Antibody recognition of a flavin reductase-like protein

A surface built largely of strands asks a binder to satisfy backbone hydrogen bonds, cover nonpolar patches and accommodate acidic and basic side chains all at once. Here that surface belongs to a flavin reductase-like domain-containing protein from Streptomycetaceae, and the binder is an antibody Fv.

Target sequence: MRLFPTGVALLCTGTGDKAVGMTINALMSVSLTPPRILVSVLNTARAHPVLSASRSFTVHLLSDRQTTTAGQFASREKPAGTALEDLVEQDVLPGALATLWCSVEEVFQGGDHSLFLSRVESIGHGEEDGEPLIFHRGALGTKQQ

Starting antibody: VH: QVQLQESGPGLVKPSETLSLTCTVSGFSVSYVSLHWVRQAPGKGLEWLGVIYFEEDTQYNTPFTSRLTISVDTSKNQFSLKLSSVTAADTAVYYCARLFSAQESHWGQGTLVTVSS VL: EIVLTQSPDFQSVTPKEKVTITCRASQSVSFLLHWYQQKPDQSPKLLIKHADVLESGIPSRFSGSGSGTDFTLTINSLEAEDAATYYCQQTRSDLWTFGQGTKLEIK

Modelled complex:
């Protein structure tokens, strides 16, 4: 999988003191009508129980200017609760290419990960002309290599 | 803030086409799926259909031959057309933004009466 | 089509009492069942989404429970302002449906 480049996104779920986020690259478009995506979340991730309970989440597609944000939410010391809510005003992450608002429809077991098949309820557009953040060969970068 | 407002003729003759507009502010119609729901006087809620932000539609089974939901991005509006109406189509018609990033929002509703 | 059947159709209730309304689906809807409140001459208002998730701004006296085919909306200490008609709705299928409604009146 190190040879397969992916985009990078921030998944956010929960509200108030339970709000959590995590950096993901395991995202797949599943359906156009109705619009659906699939996300894969490690069963032991802090976001997993919150996502399972709230059954709603956002996915912020990260730009190449958001390497620091991606690293922060891939770490154990990531913002949570009100700190996360302050960073993502009204569920908009400044600098992101776009935001997807999702409702969970099915949960499948994928070994040590759960797969959340979800409907995209709305899209919030951001800096669409920006360049995507790329994860390739274990590193974050831009498509410019 | 998000607002939805239904508008259109309050009276429609049988066999004609009911035509309504949902005017939207606080968000772009290009980014949100929108639902139409109606409620006959004294009755429950009936889901009519949805237009997705990619402009595909889904309609409730009784309406598949008569209902058209569309979007006009230049006017930031959604539209509903229901052909061949009868007295059974008399209802309050709502447009609604459901299960979005923000709270769900409903228009005020508009009463359409089908009468000779 | 997934049919939602609410019980009771009507209930006269005293303030401060606990009120339960049920919704039964003709086939499983998993957790994709939602509850709305509609007061006279007003648009519906979402109370509970995904069976048990309270919508922002809704008083904590409202709660939801259930999964699959049997769902319950609970008002733990009824207030006069809760007099309204309540609807369940499923979004499991591509064809969304509402229950027939339950009207609550004070006294």
């Amino acid at each position: 999988m190190r040879l397969f480049p992916t985009g990078v996104a921030l998944l956010c779920t929960g509200t108030g003191d339970k709000a959590v986020g995590m950096t993901i690259n395991a995202l797949m478009s599943v359906s156009l009508t109705p619009p659906r995506i699939l996300v894969s979340v490690l069963n032991t991730a802090r976001a997993h129980p919150v996502l399972s309970a709230s059954r709603s989440f956002t996915v912020h597609l990260l730009s190449d200017r958001q390497t620091t944000t991606a690293g922060q939410f891939a770490s154990r010391e990531k913002p949570a609760g009100t700190a996360l809510e302050d960073l993502v005003e009204q569920d908009v992450l400044p600098g992101a290419l776009a935001t997807l608002w999702c409702s969970v429809e099915e949960v499948f077991q994928g070994g040590d990960h759960s797969l959340f098949l979800s409907r995209v309820e709305s899209i919030g557009h951001g800096e669409e002309d920006g360049e995507p953040l790329i994860f390739h060969r274990g590193a974050l970068g831009t498509k410019q290599q | 803030q998000v607002q939805l407002q239904e508008s259109g003729p309050g009276l429609v003759k049988p066999s004609e086409t009911l035509s309504l507009t949902c005017t939207v502010s606080g968000f772009s119609v290009s980014y949100v799926s929108l639902h139409w729901v109606r409620q006959a006087p004294g009755k429950g809620l009936e889901w009519l259909g949805v237009i997705y932000f990619e402009e595909d539609t889904q309609y409730n089974t009784p309406f598949t031959s008569r209902l058209t939901i569309s979007v006009d991005t230049s006017k930031n509006q959604f539209s509903l057309k229901l052909s061949s109406v009868t007295a059974a189509d008399t209802a309050v018609y709502y447009c609604a933004r459901l299960f979005s990033a923000q709270e769900s929002h409903w228009g005020q509703g508009t009463l359409v009466t089908v009468s000779s | 089509e997934i049919v939602l059947t609410q019980s009771p159709d009507f209930q006269s209730v005293t303030p401060k009492e606990k009120v339960t309304i049920t919704c039964r689906a003709s086939q499983s809807v998993s957790f994709l069942l939602h509850w709305y409140q509609q007061k006279p001459d007003q648009s519906p208002k979402l109370l509970i989404k995904h069976a048990d998730v309270l919508e922002s701004g809704i008083p904590s006296r409202f709660s939801g429970s259930g999964s699959g085919t049997d769902f319950t909306l609970t008002i733990n200490s009824l207030e006069a302002e809760d007099a309204a008609t309540y609807y369940c709705q499923q979004t499991r299928s591509d064809l969304w449906t509402f229950g027939q409604g339950t009207k609550l009146e004070i006294k």

All structures and rankings come from computation, with nothing measured at the bench. Numbering is sequential along each chain, and antibody residues are marked heavy or light. Each mutant is made from and compared with the parent, the best design so far.

1. Heavy Phe99Lys replaces a ring that rests against target Glu121. The mutant ranks worse. No reliable binding geometry emerges, so contacts cannot explain the result, but a nearby acid is evidently not enough to favor lysine.

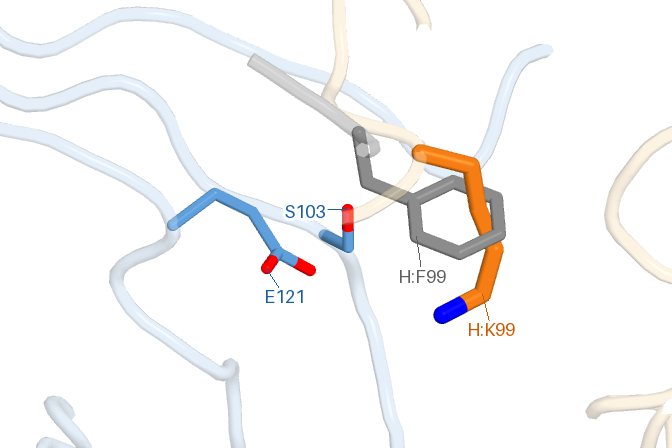
Heavy Phe99Lys beside target Ser103 and Glu121, with the old side chain gray, the new one orange and target residues blue. In every panel, a dashed line is a polar contact in that particular model; the text goes by what most predictions agree on, which may be fewer bonds.

2. Heavy Val32Thr alters a residue that grazes target Ser122. It ranks better and becomes the parent. Threonine packs against Ser122 and hydrogen-bonds to the target Glu121 backbone, while heavy Gln58 gains contact with target Thr33. The likely advantage is a hydroxyl added with little change in size.

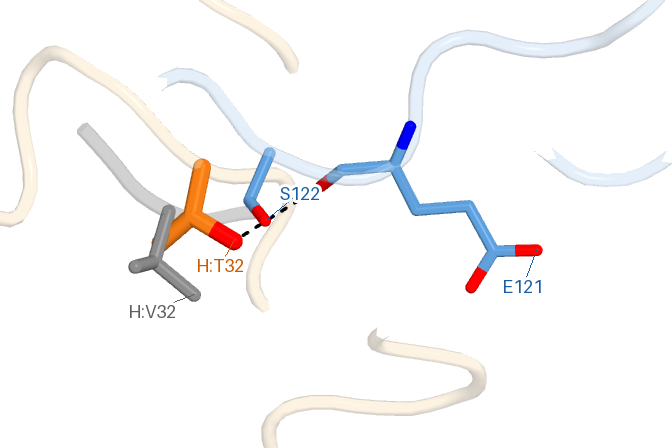
Heavy Val32Thr with target Glu121 and Ser122.

3. Heavy Phe99Ile/Ser100Phe comes with light Val53Ile. The old heavy residues meet target Glu121, the serine only faintly, and the valine brushes target Ala53 and Ser54. Ranking far better, this mutant is the new parent. Heavy Phe100 and Ala101 form backbone hydrogen bonds to Glu121, heavy Gln102 bonds to target Ser122, and light Ile53 lies against target Ser54 and Arg55. The third heavy loop probably seats better, although no single swap can be credited.

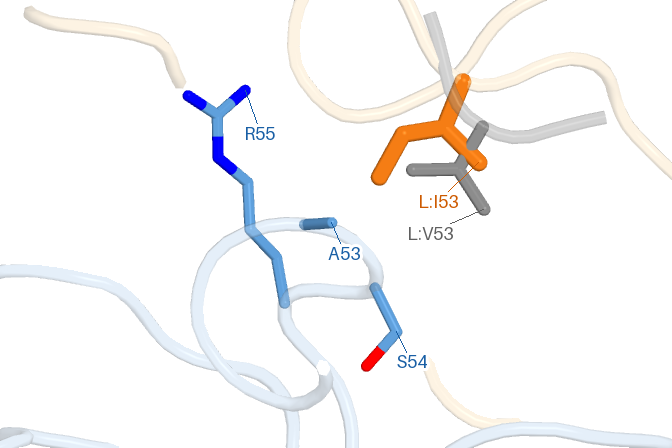
Light Val53Ile with target Ala53, Ser54 and Arg55.

4. Heavy Ser33Arg joins light Phe31Met/Arg92Asn. The serine pairs backbones with target Glu121, the phenylalanine covers target Arg55, Val104 and Glu105, and the light arginine forms a salt bridge with target Glu106. The combination ranks worse. Heavy Arg33 gains a bridge to Glu121 but approaches positively charged target Arg119, light Met31 keeps only Arg55, and the Glu106 bridge disappears. These costs plausibly outweigh the new ion pair.

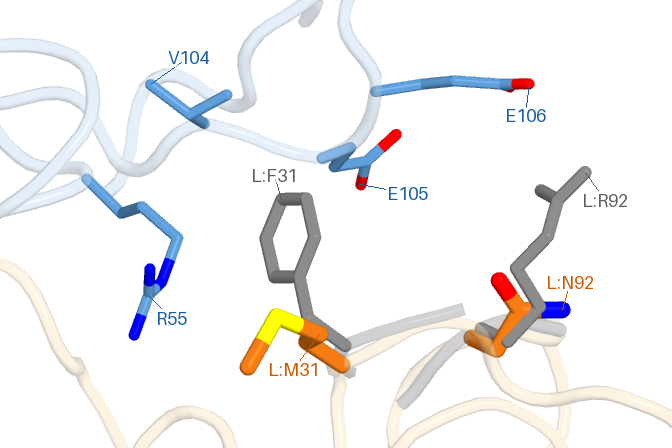
Light Phe31Met/Arg92Asn with target Arg55, Val104, Glu105 and Glu106.

5. Heavy Tyr31Trp/Phe53Tyr accompanies light Phe31Arg. Heavy Tyr31 pairs backbones with target Ile123 and touches His125, heavy Phe53 contacts target Pro35 and Val120 through Ile123, and light Phe31 covers the patch around target Arg55. The result ranks far worse. Heavy Trp31 preserves the pairing, but heavy Tyr53 retains only Ile123, and light Arg31 sits close to Arg55. Reduced packing and charge repulsion may both contribute.

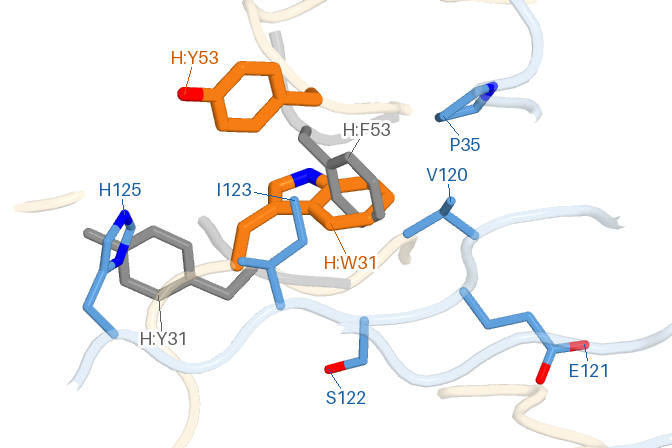
Heavy Tyr31Trp/Phe53Tyr with target Pro35, Val120 through Ile123, and His125.

6. Heavy Thr32Leu is combined with light Phe31Val/His50Leu. The threonine hydrogen-bonds to target Glu121 and Ser122, while both light residues contact target Arg55 and the histidine also bonds to target Ser103. This mutant ranks far worse. The threonine's bonds and the Ser103 bond vanish, light Val31 scarcely reaches the target, and the antibody shifts, losing backbone pairing at target Glu121 and Ile123. Missing polar anchors and a smaller packing surface probably unsettle the fit.

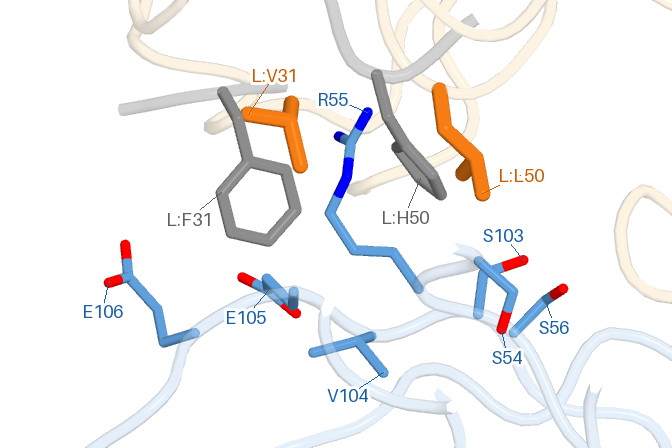
Light Phe31Val/His50Leu with target Arg55, Ser103, Val104 and Glu105.

7. Light Phe31Arg alone replaces the ring over target Arg55, Val104 and Glu105. It ranks far worse. The new arginine contacts only Arg55, bringing like charges together. This swap could therefore account for much of mutant 5's decline, probably through repulsion and lost packing.

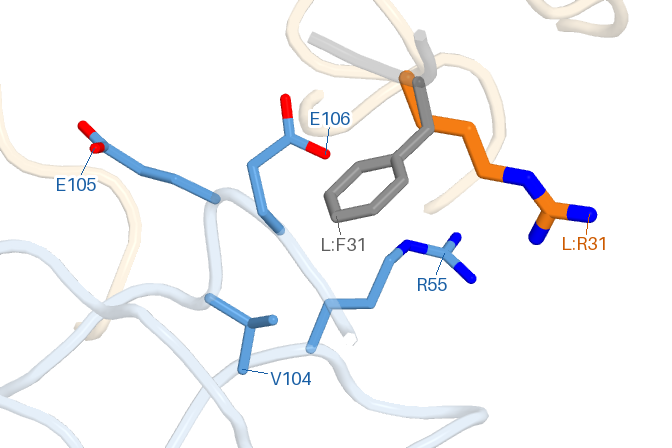
Light Phe31Arg with target Arg55, Val104, Glu105 and Glu106.

8. Heavy Arg97Leu changes a residue in marginal contact with target Ser122. The swap ranks far worse. Leucine makes no lasting target contact, and heavy Thr32 and Gln102 lose their bonds to target Glu121 and Ser122, respectively. The arginine may act indirectly, holding the binding loops in shape.

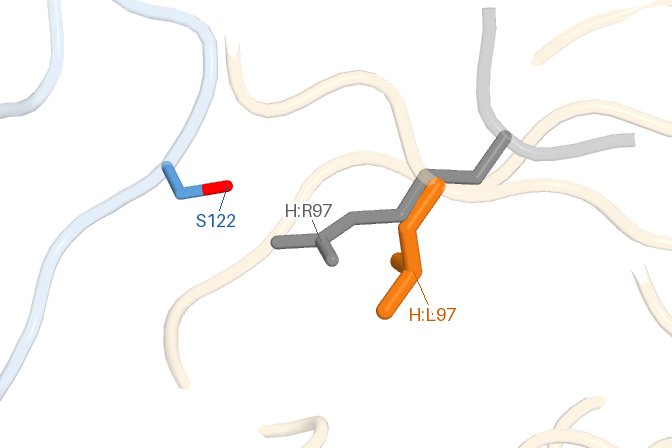
Heavy Arg97Leu with target Ser122.

9. Heavy Tyr31Asn/Phe53Tyr/Ile99Asn changes residues that touch target Pro35, Val120 through Ile123, and His125. The ranking is essentially unchanged. Heavy Asn31 keeps the backbone pairing and hydrogen-bonds to His125, heavy Tyr53 meets Pro35 and Ile123, and heavy Asn99 still touches target Glu121. New contacts may offset hydrogen bonds lost elsewhere, and the parent stays.

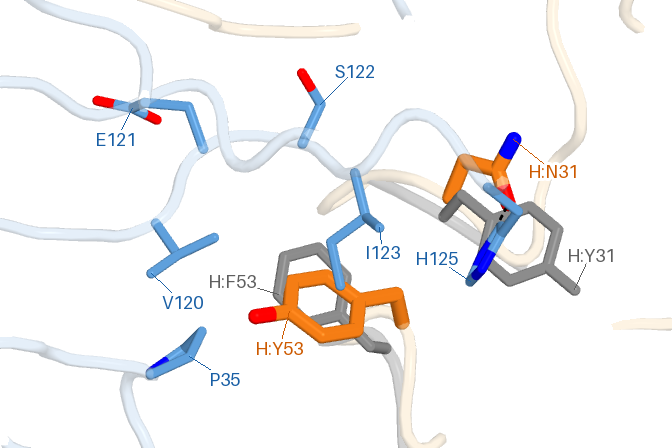
Heavy Tyr31Asn/Phe53Tyr with target Pro35, Ile123 and His125.

10. Heavy Asp56Val comes with light Leu32Lys/Asp94Glu. The old residues respectively hydrogen-bond to target Thr33, lean on target Glu105 and pair with target Arg36. Together the swaps rank worse. Light Lys32 adds bonds to target Ser103 and Val104, and light Glu94 keeps the salt bridge, but heavy Val56 merely touches Thr33 and heavy Tyr52 loses it. A looser hold on that loop may outweigh the gains.

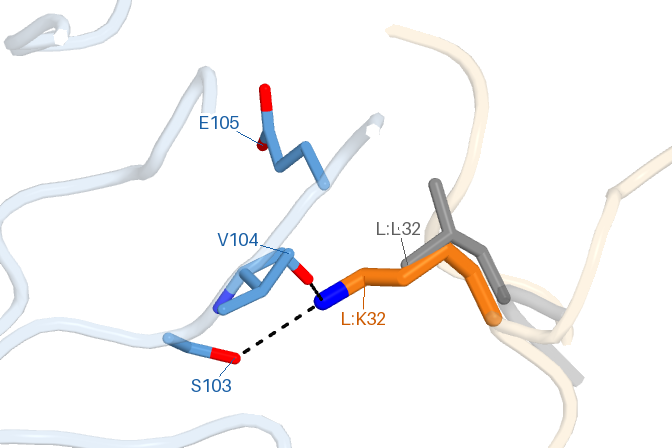
Light Leu32Lys with target Ser103, Val104 and Glu105.

11. Heavy Phe100Asn and light Arg92Asn alter, respectively, a backbone partner of target Glu121 and the salt-bridge partner of target Glu106. The pair ranks far worse. The complex cannot be placed with confidence, leaving the cause unresolved, although both mutants carrying light Asn92 fall below their parent.

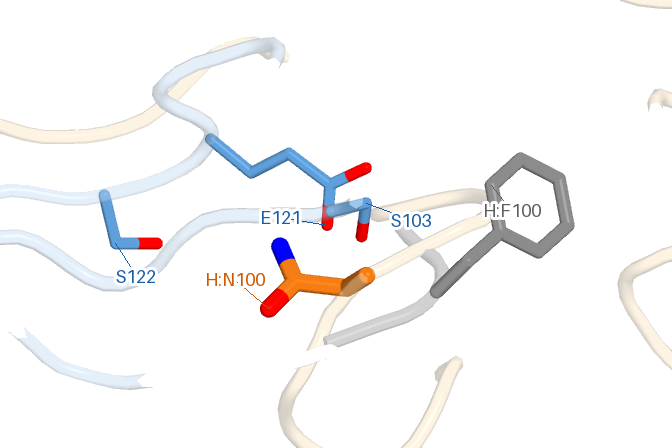
Heavy Phe100Asn with target Ser103, Glu121 and Ser122.

12. Heavy Tyr31Glu/Glu54Thr replaces the tyrosine at target Ile123 and His125 and a glutamate with no persistent target contact. This mutant ranks better and is carried forward. Heavy Glu31 keeps the backbone pairing and packs against Ile123, heavy Thr54 skims target Leu32 and Pro35, and light Asp94 gains a salt bridge to target Arg119. A subtle resettling may explain the gain, but neither swap is tested alone.

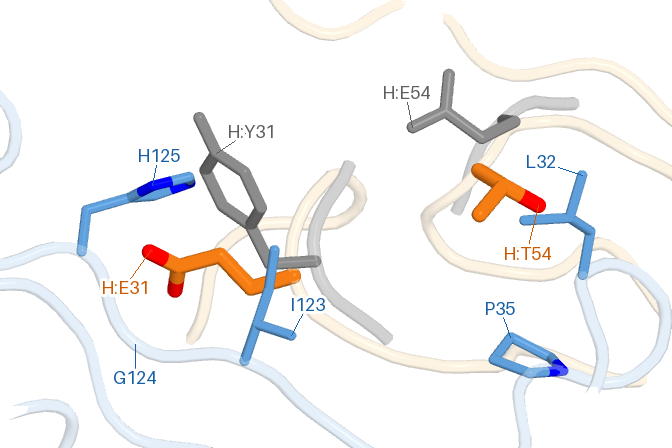
Heavy Tyr31Glu/Glu54Thr with target Leu32, Pro35, Ile123 and His125.

13. Heavy Asp56Glu/Ile99Ser changes residues that hydrogen-bond to target Thr33 and rest on target Glu121, respectively. It ranks about level with the parent, which is retained. Heavy Glu56 hardly reaches Thr33, whereas heavy Ser99 hydrogen-bonds to Glu121, so loss and gain may cancel.

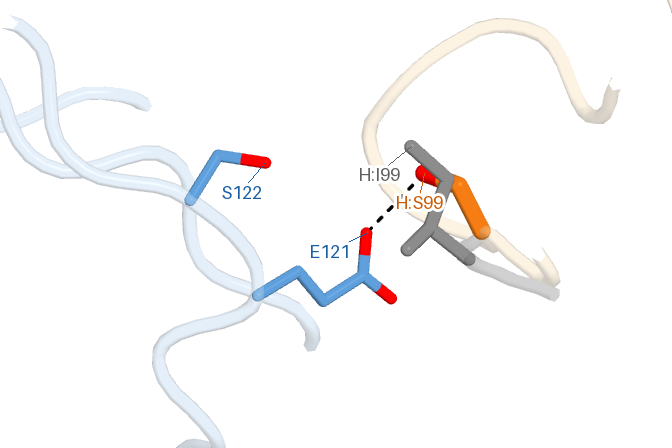
Heavy Ile99Ser with target Glu121 and Ser122.

14. Heavy Phe100Met joins light His50Leu. The phenylalanine makes a backbone hydrogen bond to target Glu121, and the histidine engages target Arg55 and Ser103. The mutant ranks worse. The Glu121 and Arg55 contacts survive, but leucine cannot supply the Ser103 hydrogen bond. That loss, or removal of the heavy-chain ring, may be responsible.

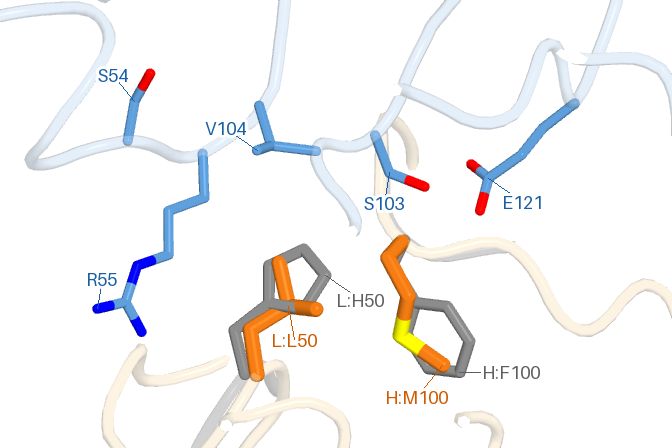
Heavy Phe100Met and light His50Leu with target Arg55, Ser103 and Glu121.

The best design overall is mutant 12, carrying heavy Tyr31Glu/Val32Thr/Glu54Thr/Phe99Ile/Ser100Phe and light Val53Ile. It ranks far better than the start, and its interface is confidently predicted.

Final antibody: VH: QVQLQESGPGLVKPSETLSLTCTVSGFSVSETSLHWVRQAPGKGLEWLGVIYFTEDTQYNTPFTSRLTISVDTSKNQFSLKLSSVTAADTAVYYCARLIFAQESHWGQGTLVTVSS VL: EIVLTQSPDFQSVTPKEKVTITCRASQSVSFLLHWYQQKPDQSPKLLIKHADILESGIPSRFSGSGSGTDFTLTINSLEAEDAATYYCQQTRSDLWTFGQGTKLEIK

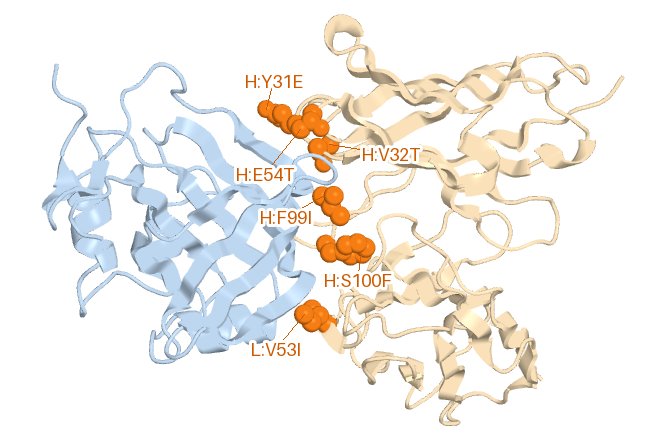
The final complex, with the target pale blue, the antibody pale orange and side chains that differ from the start as orange spheres.

The predictions favor a binder that hydrogen-bonds along target Glu121 through Ile123, using the backbone at heavy 31, 33, 100 and 101 and a small hydroxyl side chain at heavy 32. They also favor arginine at heavy 97, despite its scant contact, and phenylalanine at light 31 across target Arg55, Val104 and Glu105.

Less certainly, because the swaps come in groups, they support heavy Phe100, light Ile53, and hydrogen bonds from light His50 and heavy Asp56. In the final model, heavy Tyr52 and Phe53 cover the loop around target Pro35, while complementary charges link light Asp52 to target Arg55, light Arg92 to target Glu106, and light Asp94 to target Arg36 and Arg119.

Heavy 31 and 99 accept varied side chains. The choices most clearly disfavored are lysine at heavy 99, leucine at heavy 97 and arginine at light 31, where it faces a positive charge on the target.